Engineer: The target is a phage integrase SAM-like domain-containing protein from Chromohalobacter beijerinckii: MYDVSFLELVSRYAADKHLRPKSVSTYTAVVRLFRRYLGHEAYPSMVTRPMVIEWRTSIIRTPARPDGITEASWNNYVRHLKALYNFGIKHQLIACSHNPFLEVSVKQPKAPKKSLQPLQR

The starting design is an 82-residue minibinder: RTDEELFDAVFVLKMDMVAFYQEKTGSDDEETFDEGMDLADEALKLFGEKHGVDVDDPEQKDALFDKYSQEEILAYFKELIA

Computed backbone of the complex, before any changes:
Amino acid sequence: MYDVSFLELVSRYAADKHLRPKSVSTYTAVVRLFRRYLGHEAYPSMVTRPMVIEWRTSIIRTPARPDGITEASWNNYVRHLKALYNFGIKHQLIACSHNPFLEVSVKQPKAPKKSLQPLQR
Amino acid sequence: RTDEELFDAVFVLKMDMVAFYQEKTGSDDEETFDEGMDLADEALKLFGEKHGVDVDDPEQKDALFDKYSQEEILAYFKELIA
Repeated sequence: MYDVSFLELVSRYAADKHLRPKSVSTYTAVVRLFRRYLGHEAYPSMVTRPMVIEWRTSIIRTPARPDGITEASWNNYVRHLKALYNFGIKHQLIACSHNPFLEVSVKQPKAPKKSLQPLQR
Repeated sequence: RTDEELFDAVFVLKMDMVAFYQEKTGSDDEETFDEGMDLADEALKLFGEKHGVDVDDPEQKDALFDKYSQEEILAYFKELIA
């Protein structure tokens, strides 16, 4: 069985959800960054959870990689890719029944509620 | 620097701006993310205008990101939405 491509998945998801152009751009950018990591033409069903965790390890900010992304940014990438996979699996556009982006987010402390806002200059 | 390197730097910066906005509002839902992305784009446009740069012109955008660090531009964003 042959999956739709990642970019086709974005196109189909965007049409289904009537996404704004900026939202489409964001999904497209996240997909491009992930495809760049994969280093070859990969279809969605070829991705495993260990591959996702290796990606996380390779891009998260560390002392050795100060240009890396923050944990909050990683969680935003995951949210986008998880949504694409859920959609693709639900609509049978992906030749698998698992979502490799489940439970790969990094736990973050919750920010204080807005009621503690300092409005200083 | 290559076009790809500039794209990655700009996208990473925008995601850091969004992460700050999510922390400030106490929300990580889809609406808040979209608002953060809109604010990030507006902030880059305003930062460019402040420095005589049209961020819609790729060469001017490259020069802007060469002259100012991601940390400096992020600090501008934080002040703008404080």

Where do they meet?

Analyst: The site is mostly helical, with hydrophobic target residues such as A29, V30, L33 and Y77 bordered by basic ones, including R20, K22, R32 and R36. The binder's first helix presents F7, F11, V12 and M15 along with polar groups, and its second contributes F33, D38 and D41. All structures and binding effects here are computed, not measured.

Engineer: What does F11→T + E30→R do to the starting design?

Analyst: Binder F11 rests against target A29, V30, L33 and Y77, while E30 grazes target L19 and R79. The mutant is predicted to bind more weakly. Threonine keeps only A29 and L33, arginine adds a faint touch on target S23, and the binder shifts, losing contacts with target I69 and R61. Removing the ring probably underfills a hydrophobic patch, but placing arginine near R79 could also hurt.

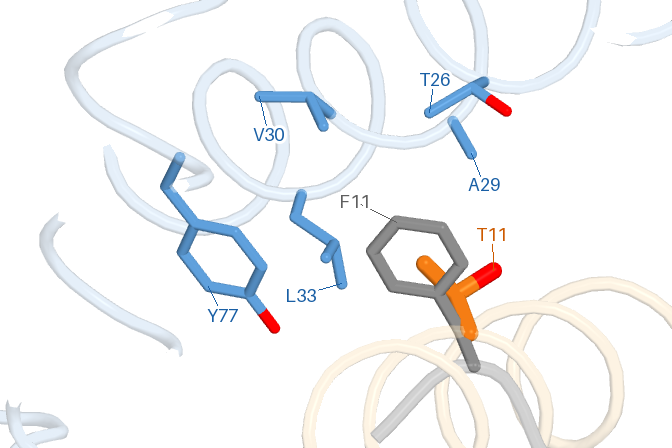
Binder F11→T beside target A29, V30, L33 and Y77, with the old side chain gray, the new one orange and target residues blue. Throughout, dashed lines are the polar contacts of just the one model drawn; the discussion ignores those that don't recur across predictions.

Engineer: And V18→A?

Analyst: V18, in the first helix, only brushes target N76. Predicted binding is tighter, so this becomes the working design. Alanine has no lasting target contact, though binder D8 now reaches target L33. Alanine suits helices better than valine and may let this one settle, but the contacts don't establish that.

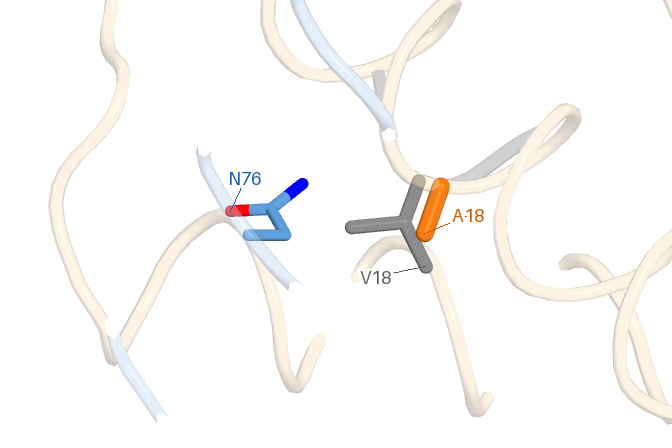
Binder V18→A near target N76.

Engineer: What about E23→M?

Analyst: E23 lies further along that helix, with no regular partner on the target. Binding is predicted to stay about the same, and the edit is not kept. Methionine just reaches target A111, apparently too lightly to matter.

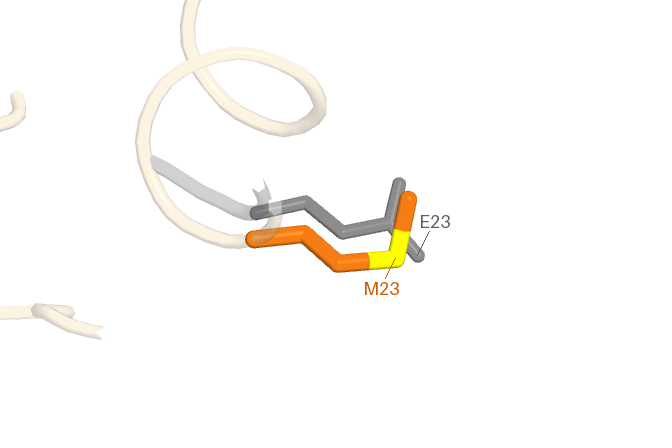
Binder E23→M, with no target residue close enough to draw.

Engineer: How does E4→W fare?

Analyst: E4, near the start of the first helix, forms salt bridges with target R32 and R36. The prediction is essentially unchanged, so E4 stays. Tryptophan gives up both bridges and lies against R32. A broad ring against arginine may compensate for the lost charge pairing.

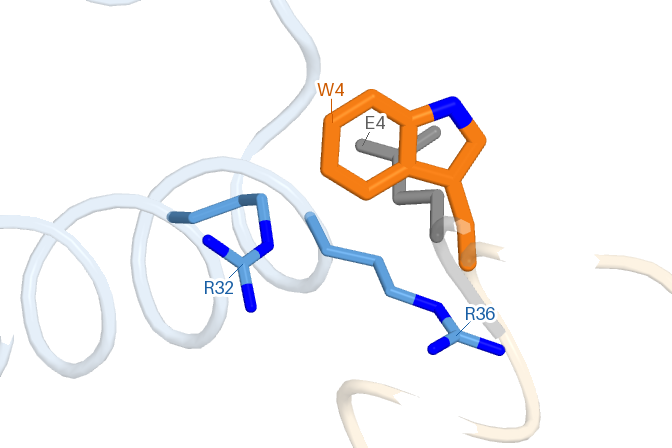
Binder E4→W beside target R32 and R36.

Engineer: What happens with L80→I?

Analyst: L80 is in the binder's fourth helix, without sustained target contact. The mutant is predicted to bind about as well and is set aside. Isoleucine finds no partner either. Hydrogen bonds appear from binder D16 to target T70 and from D34 to target R20, with no evident benefit.

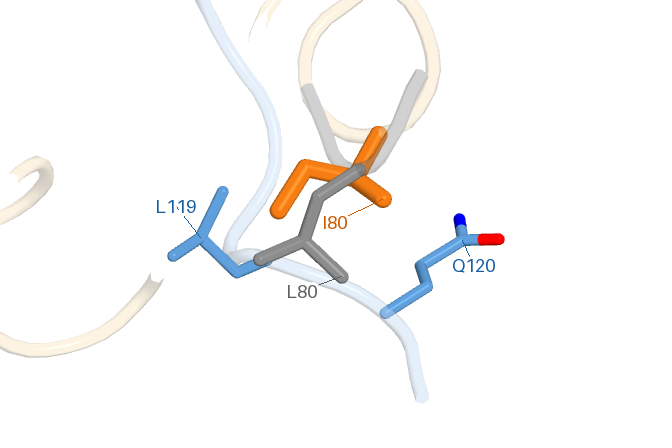
Binder L80→I near target L119 and Q120.

Engineer: And A19→Q?

Analyst: A19, in the first helix, sits against target A72. This mutant is predicted to bind far more weakly, and it cannot be placed reliably on the target. That leaves no new contacts to read, but the likely explanation is that the helices approach too closely here to admit glutamine.

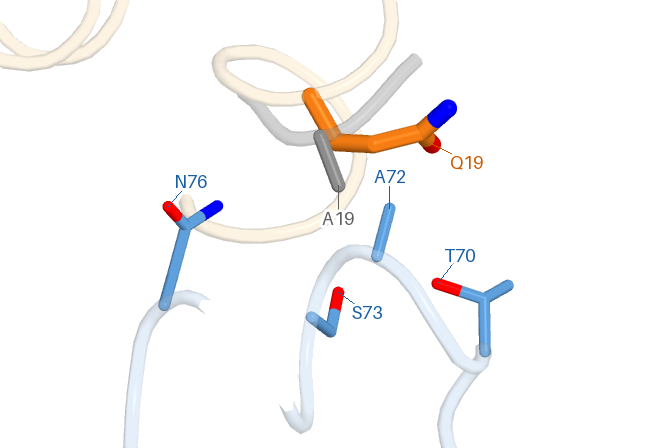
Binder A19→Q beside target T70, A72, S73 and N76.

Engineer: What does K24→A + D41→N do?

Analyst: Binder K24 skims target L116, and D41, in the second helix, pairs with target K22. Predicted binding holds roughly level, and neither edit is retained. Alanine lightly meets target P112, K114 and L116, while asparagine loses the salt bridge. Binder F7 leaves target A29, and L46 and E49 pick up target R121. Either the D41 bridge matters little or the gains offset its loss.

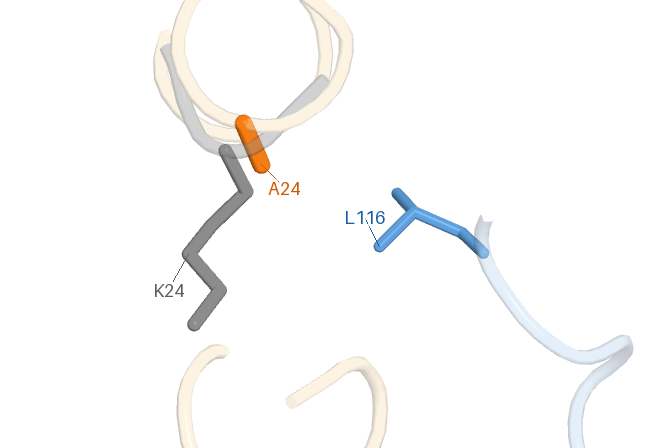
Binder K24→A near target L116.

Engineer: How about T25→R + E42→T?

Analyst: Binder T25 has glancing contacts with target P112, K114 and L116, and E42 has no consistent ones. There is little predicted difference, so the working design stands. Neither replacement engages the target, which suggests that these positions are peripheral.

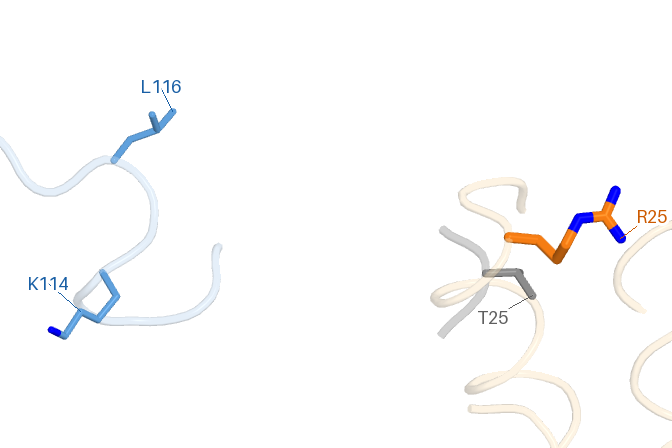
Binder T25→R near target K114 and L116.

Engineer: And A19→L + D41→G?

Analyst: Binder A19 contacts target A72, and D41 bridges to target K22. Much weaker binding is predicted, with no dependable arrangement of the complex. Leucine may crowd the same space as glutamine, which would fit both results at position 19. Glycine also removes a charge and can destabilize a helix, however, so the blame cannot be divided.

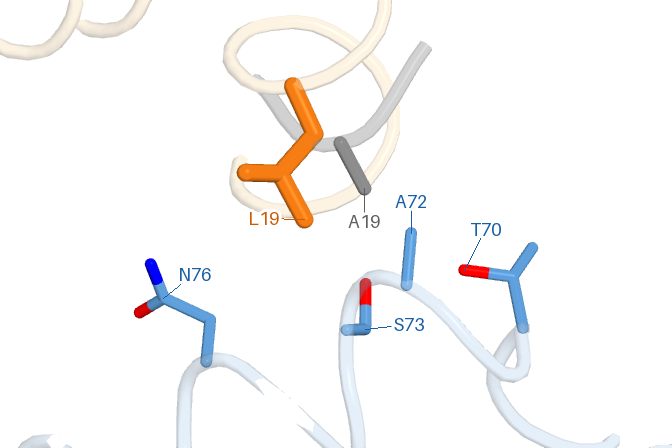
Binder A19→L beside target T70, A72, S73 and N76.

Engineer: What comes of D8→T?

Analyst: In the working design, D8 on the first helix makes salt bridges with target R32 and R36 and touches L33. The mutant is predicted to bind more tightly, and T8 joins A18 in the working design. Threonine lies against L33 and R36 and hydrogen-bonds to R36. Elsewhere, binder D16 bonds to the backbone of target T70, and L46 meets target L119. With both a methyl and a hydroxyl, threonine plausibly suits this border between hydrophobic and charged surface better than aspartate.

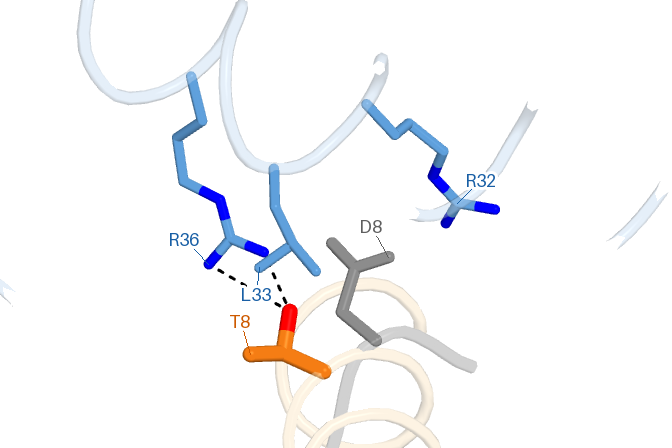
Binder D8→T beside target R32, L33 and R36.

Engineer: What about F33→R?

Analyst: F33, on the binder's second helix, nestles among target T26, N76, R79 and H80. Predicted binding weakens, so phenylalanine stays. Arginine keeps T26 and hydrogen-bonds to target S23 and H80, but loses N76 and R79. Contacts around target S73 rearrange, and binder E4 loses its bridge to target R36. The new hydrogen bonds seem a poor exchange for the ring's fit, and positive charge near R79 may add to the cost.

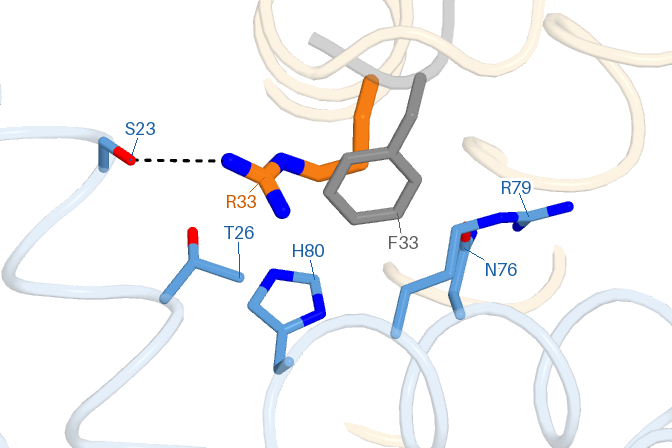
Binder F33→R among target S23, T26, N76, R79 and H80.

Engineer: And V12→W?

Analyst: V12 extends from the first helix to target I69, in a loop. The mutant is predicted to bind more weakly and is dropped. Tryptophan reaches target I59, G68 and I69 and hydrogen-bonds to Y77, but binder A19 loses target S73, while E42 and L46 lose target L119. The large ring probably gains its local contacts by disturbing the fit elsewhere.

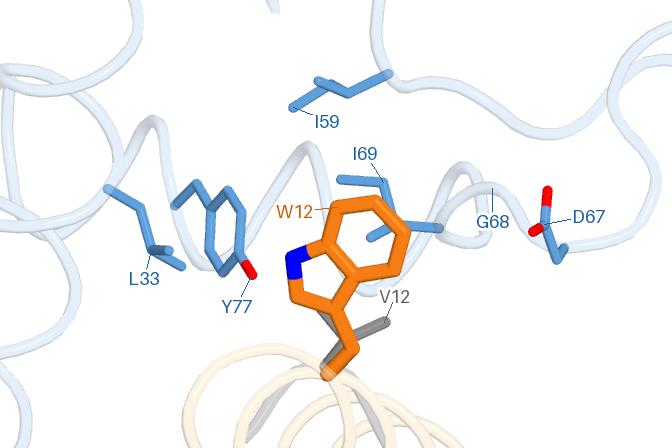
Binder V12→W near target I59, G68, I69 and Y77.

Engineer: What does E23→M + D62→T do?

Analyst: Binder E23 now brushes target A72, Q108 and A111, while D62, in the third helix, has no stable target contact. Together the edits give tighter predicted binding, and both enter the working design. Methionine grazes target P109 and A111, and threonine has no partner, so the contacts explain little. E23→M alone is neutral in the earlier background, but that design lacks T8, so D62→T cannot simply take the credit.

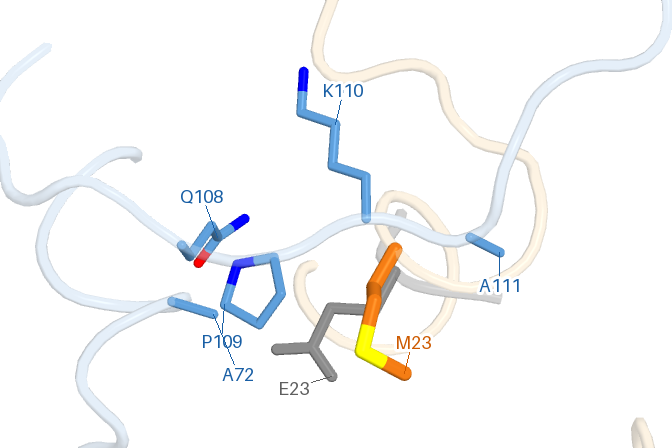
Binder E23→M near target A72, Q108, P109, K110 and A111.

Engineer: How does F33→W fare?

Analyst: The binder's phenylalanine contacts target T26, N76, R79 and H80. With tryptophan, predicted binding is far weaker, and no trustworthy binding position emerges. The double ring may be too bulky for a space that accommodates phenylalanine.

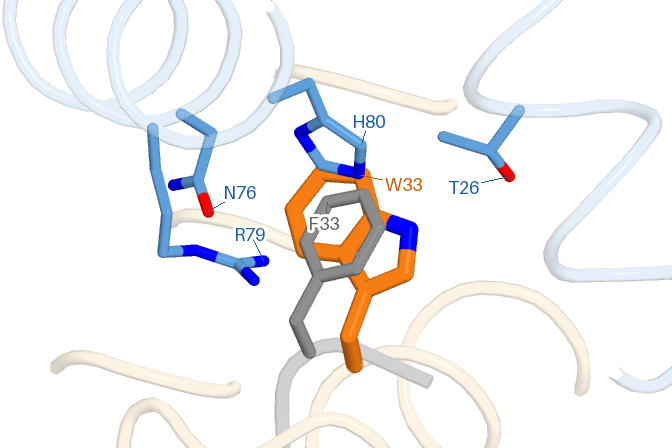
Binder F33→W among target T26, N76, R79 and H80.

Engineer: And Y76→F?

Analyst: Binder Y76, in the fourth helix, makes no persistent target contact. The predicted effect is negligible, and tyrosine stays. Phenylalanine also remains out of contact, so the hydroxyl appears unimportant to the interface.

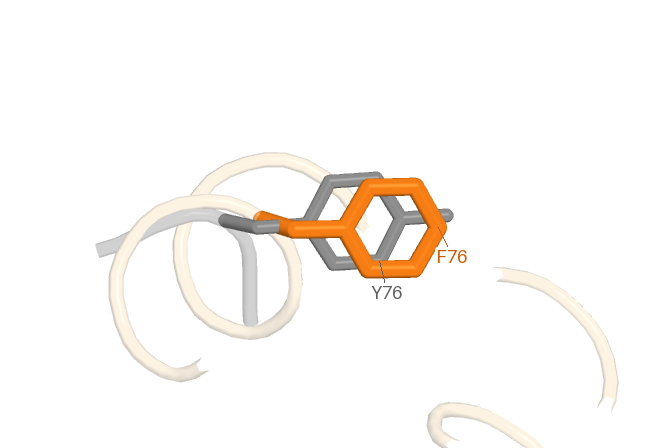
Binder Y76→F, with no target residue close enough to draw.

Engineer: What happens with K67→S?

Analyst: K67 is on the binder's third helix and does not engage the target. The mutant is expected to bind much as before and is not adopted. Serine makes no lasting contact either, consistent with a position outside the interface.

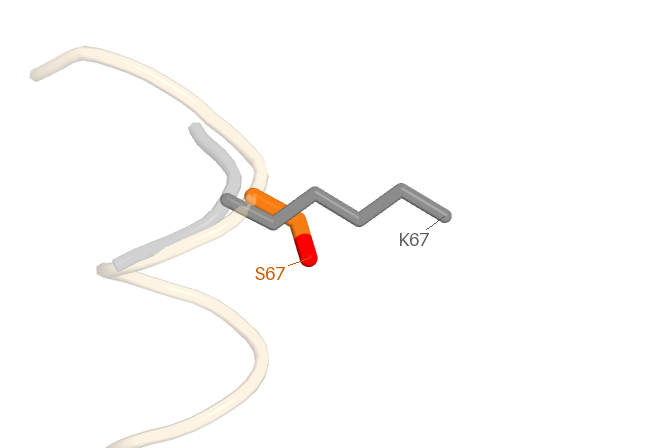
Binder K67→S, with no target residue close enough to draw.

Engineer: What about F33→Y?

Analyst: The starting point is again the binder's ring against target T26, N76, R79 and H80. Tyrosine is predicted to bind far more weakly, leaving the binder's placement uncertain. Its added hydroxyl may clash or be buried without a partner. Together with arginine and tryptophan, this suggests a pocket that is selective for phenylalanine's size and nonpolar character.

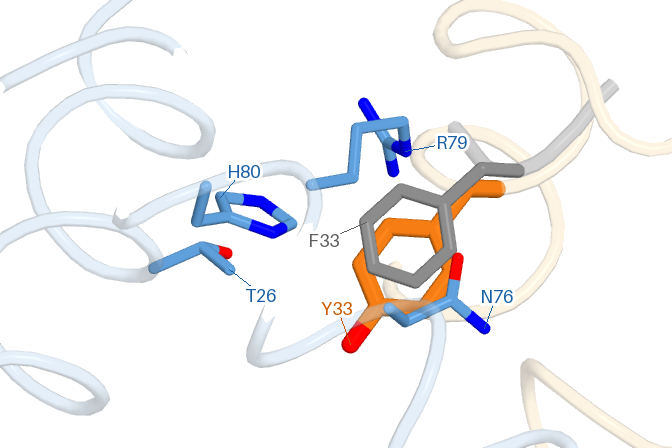
Binder F33→Y among target T26, N76, R79 and H80.

Engineer: Which design is best overall?

Analyst: The one carrying D8→T + V18→A + E23→M + D62→T. It is predicted to bind far more tightly than the start, with a confidently modelled interface. Its sequence is: RTDEELFTAVFVLKMDMAAFYQMKTGSDDEETFDEGMDLADEALKLFGEKHGVDVDDPEQKTALFDKYSQEEILAYFKELIA

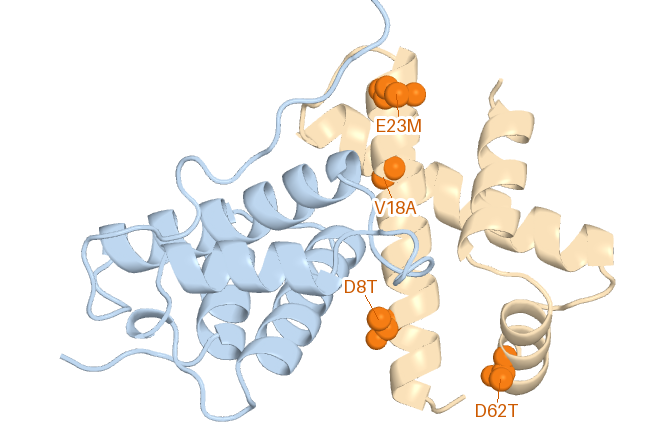
The final complex, with the target pale blue, the binder pale orange and side chains that differ from the start as orange spheres.

Engineer: So what does this target want from a binder?

Analyst: The predictions favor a close hydrophobic fit from two helices. Binder F11 covers target T26, A29, V30, L33 and Y77, flanked by F7 against A29 and R32, and M15 against N76 and Y77. Position 33 favors phenylalanine over arginine, tryptophan or tyrosine. Modest size suits V12 beside target I69, and alanine suits position 19 against target A72 and S73, as well as the neighboring position 18.

Around that core, binder D16 hydrogen-bonds to target T70 and S73, and Q22 to target N76. Acidic residues meet the basic rim: binder E4 pairs with target R32 and R36, D28 with K110, D38 with R20 and K22, and D41 with K22. Not every salt bridge is needed, though. E4 is replaceable, and position 8 favors threonine over aspartate where target L33 meets R36. M23 and T62 are favored as a pair, for unclear reasons.

The predictions argue against enlarging positions 12 and 19, against replacing F33 even with a similar ring, and, less certainly, against shrinking F11. Extra contacts at one residue are worth little if the rest of the interface fits less well.